# Mutating a helical minibinder against a Perkinsus esterase

The target was the mitochondrial mycophenolic acid acyl-glucuronide esterase from Perkinsus, or possibly one domain of it.

Target sequence: MSCGLYIPGLCSNCGGRKAMMLRGLLARHNLPCKLYNYPNWDCSEELRYSSMYAAARDALLDVASSERPAVVLAASMGCHFALRLALGYPNLIGAIVSVGGTFNPGENWLKEDSSDWVYVGSPYADNDESYKLPKMFLSDLQANYITNLKDIHLPVEVVHGTKDESIGVEIAKTLAELLPMGTLHLVEGGDHRLSTEGDLRLIESLLEKHLLC

Its site was a helical surface flanked by loops, approached by a minibinder of 92 residues.

Starting binder: SKIDVEDYLERIREAGEERNYEKLQQVLFELFEEVLEPVQQGLLDSDLFEELYDIMDKFFDYVENGGDDDDDEEFEEIMEEIEEFLEEVEKQ

Predicted complex (target, then binder):
Amino acid sequence: MSCGLYIPGLCSNCGGRKAMMLRGLLARHNLPCKLYNYPNWDCSEELRYSSMYAAARDALLDVASSERPAVVLAASMGCHFALRLALGYPNLIGAIVSVGGTFNPGENWLKEDSSDWVYVGSPYADNDESYKLPKMFLSDLQANYITNLKDIHLPVEVVHGTKDESIGVEIAKTLAELLPMGTLHLVEGGDHRLSTEGDLRLIESLLEKHLLC
Amino acid sequence: SKIDVEDYLERIREAGEERNYEKLQQVLFELFEEVLEPVQQGLLDSDLFEELYDIMDKFFDYVENGGDDDDDEEFEEIMEEIEEFLEEVEKQ
């Protein structure tokens, strides 16, 4: 018996198309599924790395047990947290499906010098898509970089778009290569979100494969 | 316990009149979550879950295709389907 867990990306809530697909899939199998929001997901200046990890951990502990391990759907930076949880609670996770994921982000976020802030996305563009994060968030993230991917002994399906402009496809290739049970699924022409009908069918099939094991 | 259909109708109509797709998405997902548990418990018809899922999938497709303001007919059809869904929920 399995359960489902959705781990959102940075500055994102659990109300999107992928989360709906996961919740619906688990419901059709009459299995528990956990969706949650990070504290301050909608206020990047108040976001804290430790609070994000704690929320992901608490969500896993709430829905999963050793008799009912989670099949995890992780989006973007949610993949980092999913992998940390796989290391800390290997008996609670049966598989991970990573979508547009990264495992050690933030190397290009740091600006040298005087600012207490870092910016994710395009801080020089006139749009609302860049996120202003505390510098402490980056330092906490870097202090928790994953150095032992080889110790993760559960299936990880790495799904990535070849035209992802947020997380380069080479990150996905590296992740799949370093994981003992990593499998790479490249979506030709796919973007960072992978939310088209075809993308969702692929992701759903990978999730369902692991629910039935 | 009981889904507040009138509250959802009011919130959905307001978001729809504003063409505020983020707000509409948020309200629809709240409705989706509220319907799901009673359906899993057998308190609501499972066909209602599939109906809502299909409506929301149409909505996501509409928004992803640019949410073209010139296609008022498609958007109004989606809004009508949502309202019909809520009326159906109220009857159960």
């Amino acid at each position: 018996m399995s359960c489902g867990l959705y781990i959102p990306g940075l500055c994102s809530n659990c109300g999107g198309r992928k989360a709906m697909m996961l919740r619906g899939l688990l419901a059709r199998h009459n299995l528990p599924c956990k969706l949650y929001n990070y504290p301050n997901w909608d206020c990047s200046e108040e976001l804290r790395y430790s609070s994000m990890y704690a929320a992901a951990r608490d969500a896993l502990l709430d829905v999963a047990s050793s008799e009912r391990p989670a099949v995890v759907l992780a989006a973007s930076m949610g993949c980092h947290f999913a992998l940390r949880l796989a290391l800390g609670y290997p008996n609670l996770i049966g598989a991970i499906v990573s979508v547009g994921g990264t495992f050690n982000p933030g190397e290009n976020w740091l600006k040298e010098d005087s600012s207490d802030w870092v910016y994710v996305g395009s801080p020089y563009a006139d749009n609302d898509e860049s996120y202003k994060l505390p510098k402490m968030f980056l330092s906490d993230l870097q202090a928790n970089y994953i150095t032992n991917l080889k110790d993760i002994h559960l299936p990880v399906e790495v799904v990535h778009g070849t035209k992802d402009e947020s997380i380069g496809v080479e990150i996905a290739k590296t992740l799949a290569e370093l994981l003992p049970m990593g499998t790479l699924h490249l979506v030709e022409g796919g973007d960072h979100r992978l939310s088209t009908e075809g993308d969702l069918r692929l992701i759903e099939s990978l999730l369902e494969k692991h629910l039935l094991c | 316990s009981k889904i507040d259909v009138e509250d959802y109708l009011e919130r959905i109509r307001e978001a729809g009149e504003e063409r505020n797709y983020e707000k509409l998405q948020q309200v629809l997902f709240e409705l989706f979550e509220e319907v799901l548990e009673p359906v899993q418990q057998g308190l609501l018809d499972s066909d209602l879950f599939e109906e809502l899922y299909d409506i929301m999938d149409k909505f996501f497709d509409y928004v992803e295709n640019g949410g073209d303001d010139d296609d008022d007919e498609e958007f109004e059809e989606i809004m009508e389907e949502i309202e019909e869904f809520l009326e159906e929920v109220e009857k159960q």

On the target, M20, M21, G24 and A27 formed a nonpolar strip bordered by R17, R23 and R28. The binder laid helices 2 and 3 over this strip, covering it with F29, F32, L36, F49, Y53, M56 and F60, while its acidic residues met the arginines. All structures and binding outcomes described here were computed, and none was measured at the bench.

## 1. E33F

E33F made the binder far less likely to bind, by the model. On helix 2, E33 had formed a salt bridge with target R23, and the mutant could not be placed reliably on the target. Phenylalanine carries no charge, so losing that pairing was a plausible cause. The starting design remained the running best.

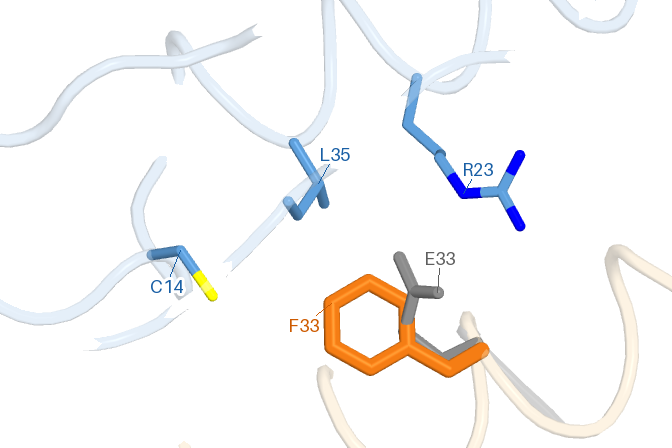
E33F overlaid on the earlier pose, with the old side chain in gray, the new one in orange and target C14, R23 and L35 in blue. Throughout, dashed lines are the polar contacts of just the one model drawn; the text follows the consensus of the predictions, so the two can differ.

## 2. Q40H + D57M

Q40H + D57M was predicted to be far more likely to bind and became the running best. On helix 2, Q40 had only grazed target A27 and N30, whereas histidine rested against N30. On helix 3, position 57 traded a salt bridge with target R17 for packing against both R17 and M20. Arginine has a hydrocarbon stem beneath its charged tip, which may have suited the flexible methionine.

Among other shifts, binder D61 gained packing against R17, while binder E64 lost its salt bridge to it. Neither mutation was tested alone, so the gain belonged to the pair.

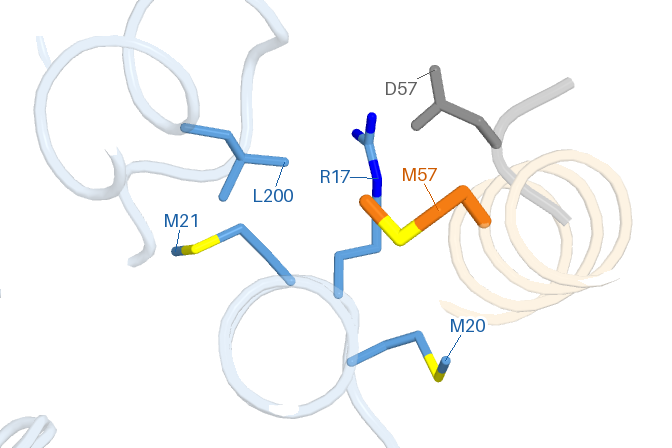
D57M with target R17, M20, M21 and L200.

## 3. Q25L + F32R + M56R

With Q25L + F32R + M56R, modelled binding became much less likely, and the mutant was dropped. Binder Q25 had touched target G15, F32 had covered M20 and R23, and M56 had also met M20. No dependable complex emerged. Placing positive charges over a methionine flanked by arginines was probably costly, though Q25L may have contributed.

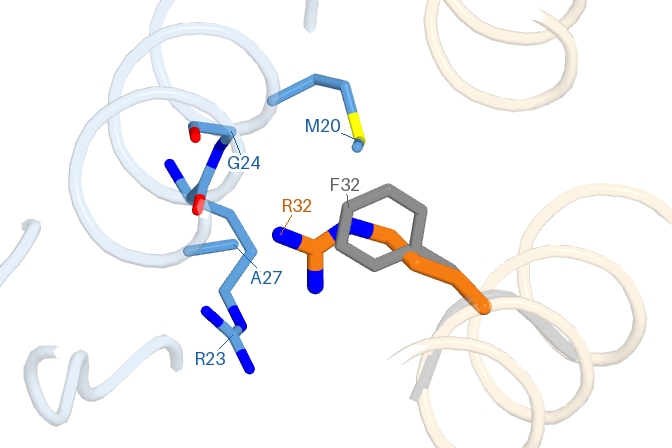
F32R overlaid on the earlier pose, with target M20, R23, G24 and A27.

## 4. L36Q + M57E

The model found L36Q + M57E far less likely to bind than the running best. Binder L36 had leaned on target A27, and M57 on R17 and M20. With both made polar, the binder had no convincing placement. Glutamate might in principle have paired with R17, but the result suggested that nonpolar contact at one or both ends of the strip mattered more.

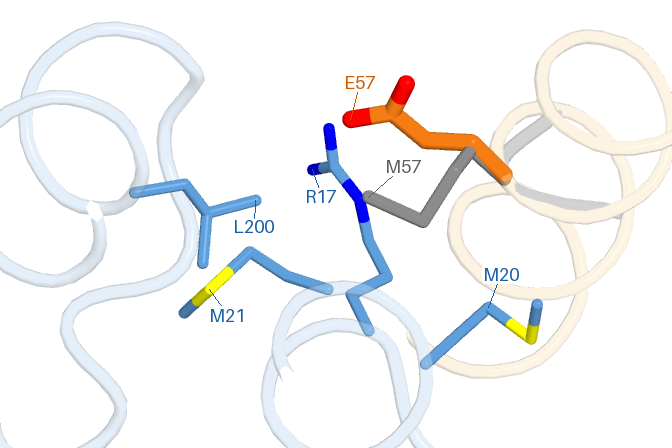
M57E overlaid on the earlier pose, with target R17, M20, M21 and L200.

## 5. F32W

F32W sharply lowered the predicted likelihood of binding and was not kept. The phenylalanine on helix 2 had lain against target M20 and R23, and with tryptophan the docking became uncertain. Aromatic character alone was evidently insufficient. The larger indole may not have fitted where the binder and target helices met.

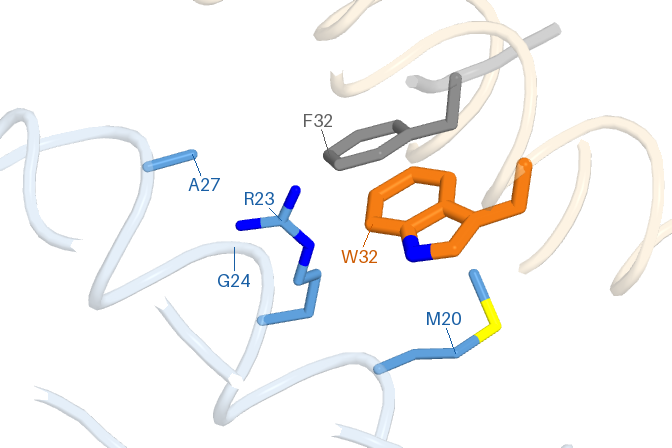
F32W beside target M20, R23, G24 and A27.

## 6. F60L

F60L was more likely to bind, by the model, and took over as the running best. The ring on helix 3 had touched target G15, G16, R17 and M20, of which leucine kept only R17 and M20. Meanwhile, binder Q25 exchanged packing on target G15 for a hydrogen bond to its backbone, and binder E64 gained a salt bridge with target R193. A smaller hydrophobic side chain perhaps let the binder settle more comfortably beside the glycine loop.

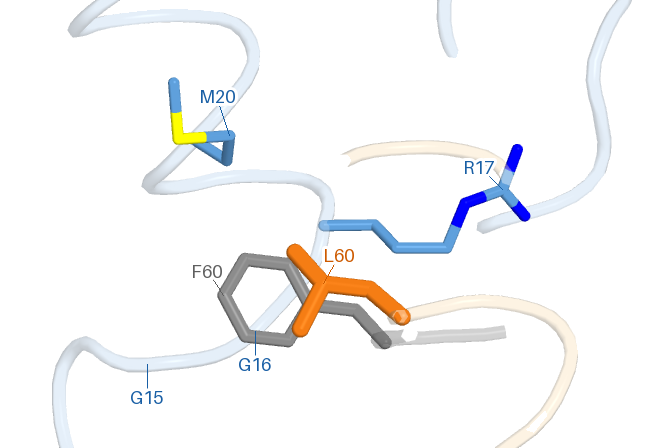
F60L with target G15, G16, R17 and M20.

## 7. L36R + F49Y + D61S

L36R + F49Y + D61S came out far less likely to bind in the prediction and was set aside. Previously, binder L36 had contacted target A27, F49 had spanned G24, A27 and R28, and D61 had paired with R17. The mutant adopted a different pose, in which its R36 and S61 merely brushed target E177 and E107, respectively, and Y49 had no consistent partner. Together, the mutations apparently removed too much of what had held the original arrangement.

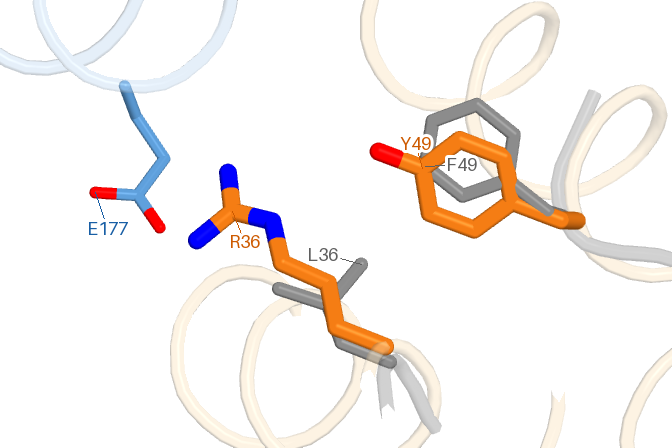
F49Y and L36R with target E177, the old binder overlaid on the new pose.

## 8. L36F

For L36F, the computed chance of binding fell steeply, so leucine stayed. The new ring on helix 2 reached target R23 as well as A27, but its neighbors suffered. Binder F32 lost contact with A27, H40 lost a hydrogen bond to the A27 backbone, and F49 came off target R28. The added bulk seemed to have wedged this end of the interface apart.

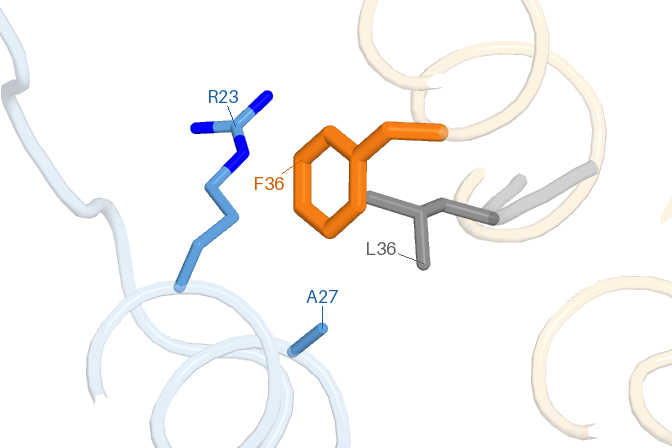
L36F against target R23 and A27.

## 9. Q25Y + M57Q

Q25Y + M57Q was much less likely to bind than the running best, according to the model. Binder Q25 had hydrogen-bonded to the backbone of target G15, and M57 had lain across R17 and M20. The mutant gave no trustworthy pose. Tyrosine could have crowded the loop, or glutamine, similar to methionine in length but polar, could have matched the strip poorly.

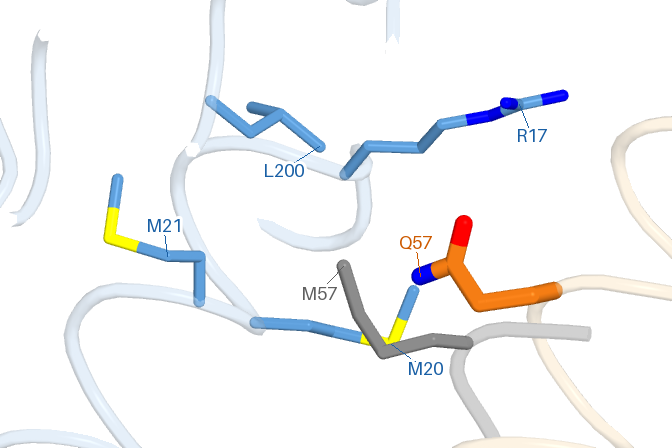
M57Q near target R17, M20, M21 and L200.

## 10. Q25R + S46R + F85L

Q25R + S46R + F85L raised the predicted likelihood of binding, and all three mutations entered the running best. Binder R25 packed against target G15 in place of glutamine's hydrogen bond. On helix 3, S46 had lacked a regular partner, and arginine only skimmed target R28. Position 85, on helix 4, made no lasting target contact before or after. Elsewhere, binder F29 gained target L35, and binder F49 lost target G24. These small shifts did not explain the gain.

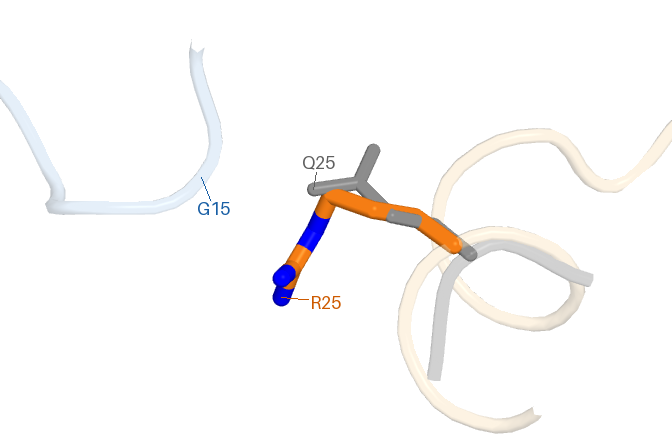
Q25R beside target G15.

## 11. F32M + L36Y + Y53G

The model judged F32M + L36Y + Y53G far less likely to bind, leaving the running best in place. Binder F32 had contacted target M20 and A27, L36 had met A27, and Y53 had covered M20, M21 and G24. The mutant's position was unresolved. Glycine removed a broad packing surface and tends to loosen helices, while tyrosine at 36 may have crowded its neighbors as phenylalanine seemed to. The individual costs could not be separated.

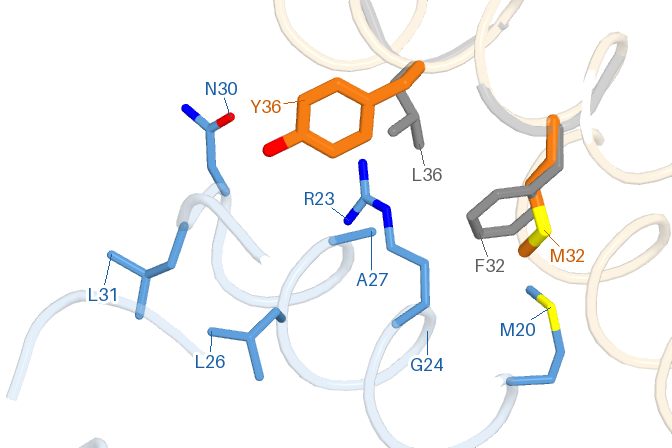
L36Y and F32M overlaid on the earlier pose, with target M20, R23, G24, L26, A27, N30 and L31.

## 12. E33D + F49P + D61I

After E33D + F49P + D61I, binding was far less likely by the model, and none of the mutations was kept. Binder E33 and D61 had formed salt bridges with target R23 and R17, respectively, and F49 had rested on A27 and R28. No reliable complex was available to inspect. Proline was a natural suspect, since it removed the ring and could distort helix 3, but both salt bridge positions had changed too.

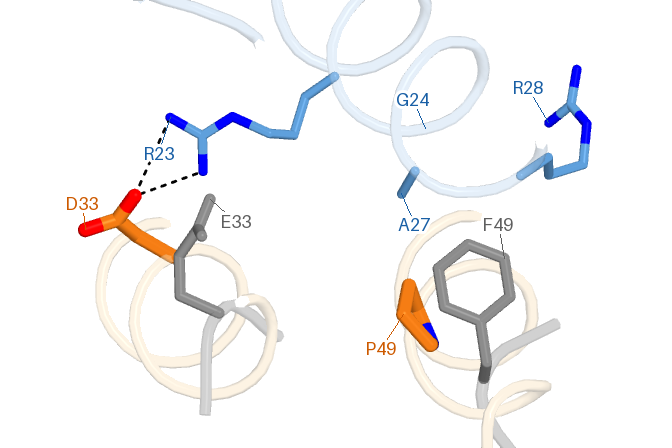
F49P and E33D with target R23, G24, A27 and R28.

## 13. F49Y + M57F + L60F

F49Y + M57F + L60F left the binder much less likely to bind than the running best in the prediction. Binder M57 and L60 had shared target R17 and M20, while F49 had covered A27 and R28. The mutant could not be docked with confidence. Rigid rings a turn apart on helix 3 may have competed for space, and the added hydroxyl at 49 may also have fitted badly.

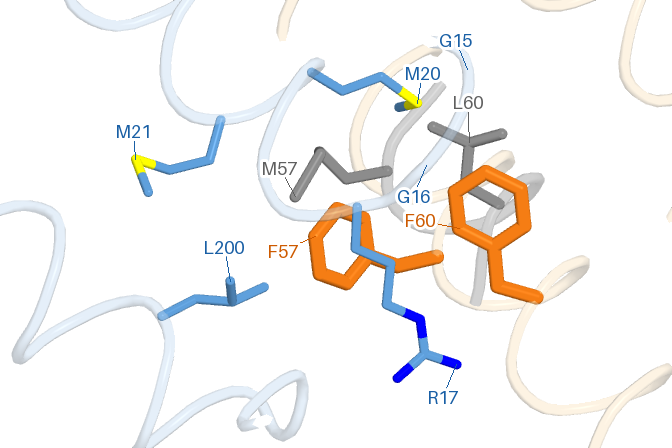
L60F and M57F with target G15, G16, R17, M20, M21 and L200.

## 14. E33D + F49L + L60F

By the model, E33D + F49L + L60F was far less likely to bind, and it was discarded. Binder D33 preserved the salt bridge with target R23, but L49 no longer held A27 and R28, and F60 touched M20 without R17. Binder E50 also lost its salt bridge with R28, although binder R25 gained a hydrogen bond to the backbone of target G15. The pattern pointed toward a looser fit along helix 3, without isolating any one mutation.

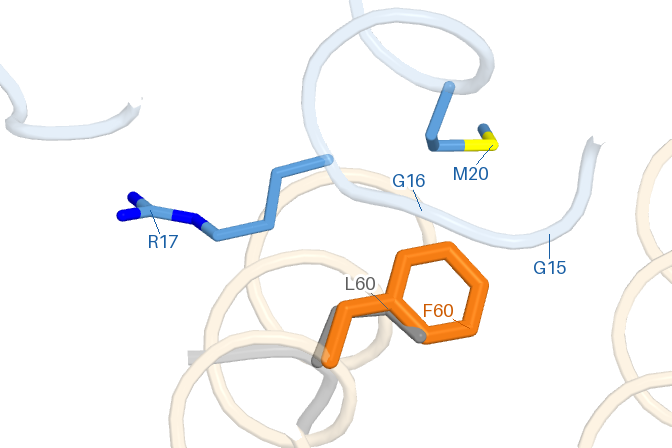
L60F beside target G15, G16, R17 and M20.

## 15. D61Q

D61Q was about as likely to bind as the running best, by the model, and aspartate was retained. Glutamine on helix 3 still lay against target R17 but could not form the salt bridge. That charge pair therefore looked dispensable, perhaps because water and salt weaken such attractions at an interface's edge.

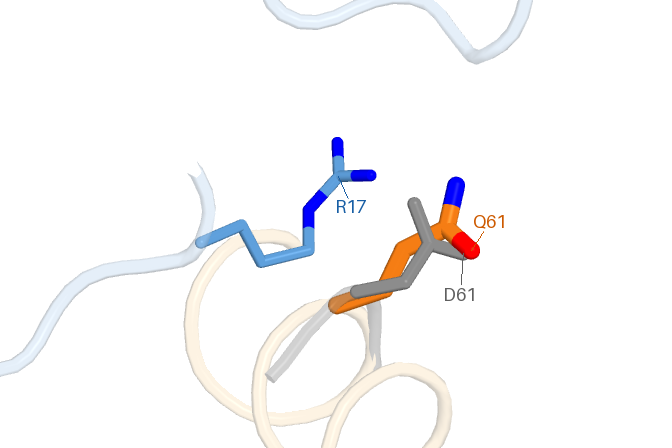
D61Q against target R17.

## 16. L36V

L36V left the predicted likelihood of binding essentially unchanged and was not adopted. Valine kept leucine's contact with target A27, although binder H40 lost a hydrogen bond to target N30. Compared with L36F, this suggested that the position tolerated a smaller aliphatic group much better than a ring.

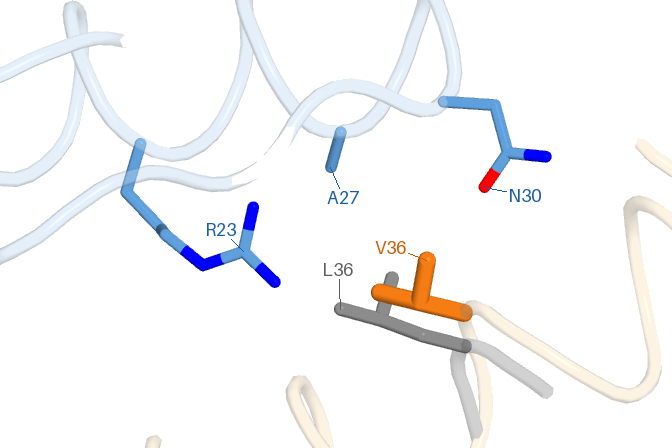
L36V with target R23, A27 and N30.

## 17. E64G

With E64G, modelled binding was about equally likely, and the running best stood. On helix 3, E64 had packed against target R17, hydrogen-bonded to its backbone and formed a salt bridge with R193. Glycine made only glancing contact with R193. The contacts did not explain this tolerance, and they evidently contributed little overall.

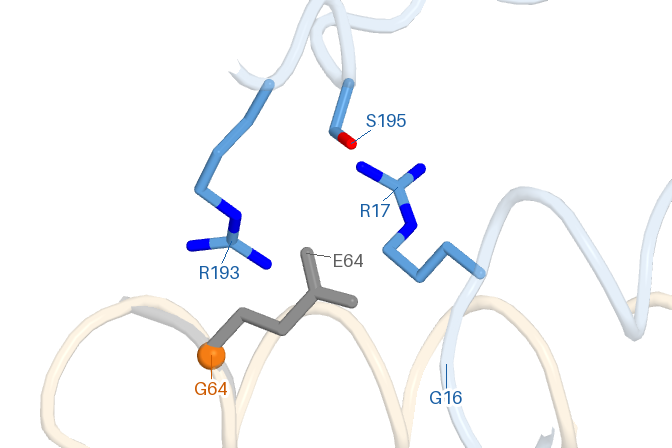
E64G near target G16, R17, R193 and S195.

## The final design and what the target wanted

The overall best was mutant 10, which carried Q25R + Q40H + S46R + D57M + F60L + F85L relative to the start. By the model, it was far more likely to bind than the starting design, and its interface was predicted with confidence.

Final binder: SKIDVEDYLERIREAGEERNYEKLRQVLFELFEEVLEPVHQGLLDRDLFEELYDIMMKFLDYVENGGDDDDDEEFEEIMEEIEELLEEVEKQ

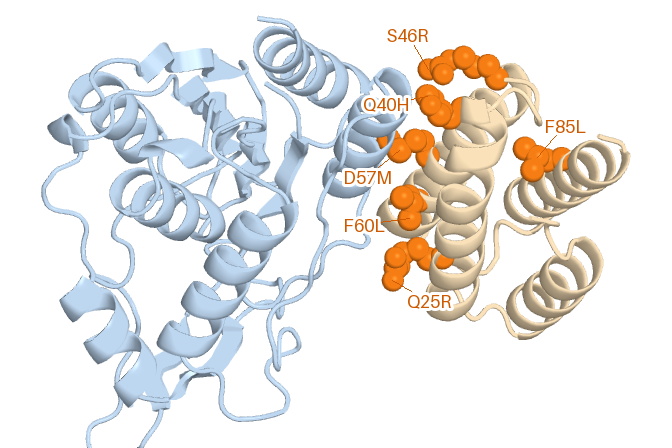
The final complex, with the target in pale blue, the binder in pale orange and side chains that differ from the start as orange spheres.

The predictions favored a closely fitted hydrophobic face over the target strip from M20 to A27. Binder F29, F32, Y53, M56, M57 and L60 surrounded M20, while L36 and F49 covered A27. Single mutations gave the clearest guidance on size: phenylalanine over tryptophan at 32, leucine or valine over phenylalanine at 36, and leucine over phenylalanine at 60. Methionine at 57 and histidine at 40 were favored as a pair, and arginine at 25 only alongside S46R + F85L.

Around that face, the predictions supported an acid at binder position 33, opposite target R23. Binder E50 paired with target R28 but was never mutated, and the acids at 61 and 64 could each be given up separately. The model argued against enlarging the rings or adding new ones at 32, 36 and 60. Less directly, the combined mutants argued against putting charged or polar groups, glycine or proline into the hydrophobic face, or replacing the binder's F49.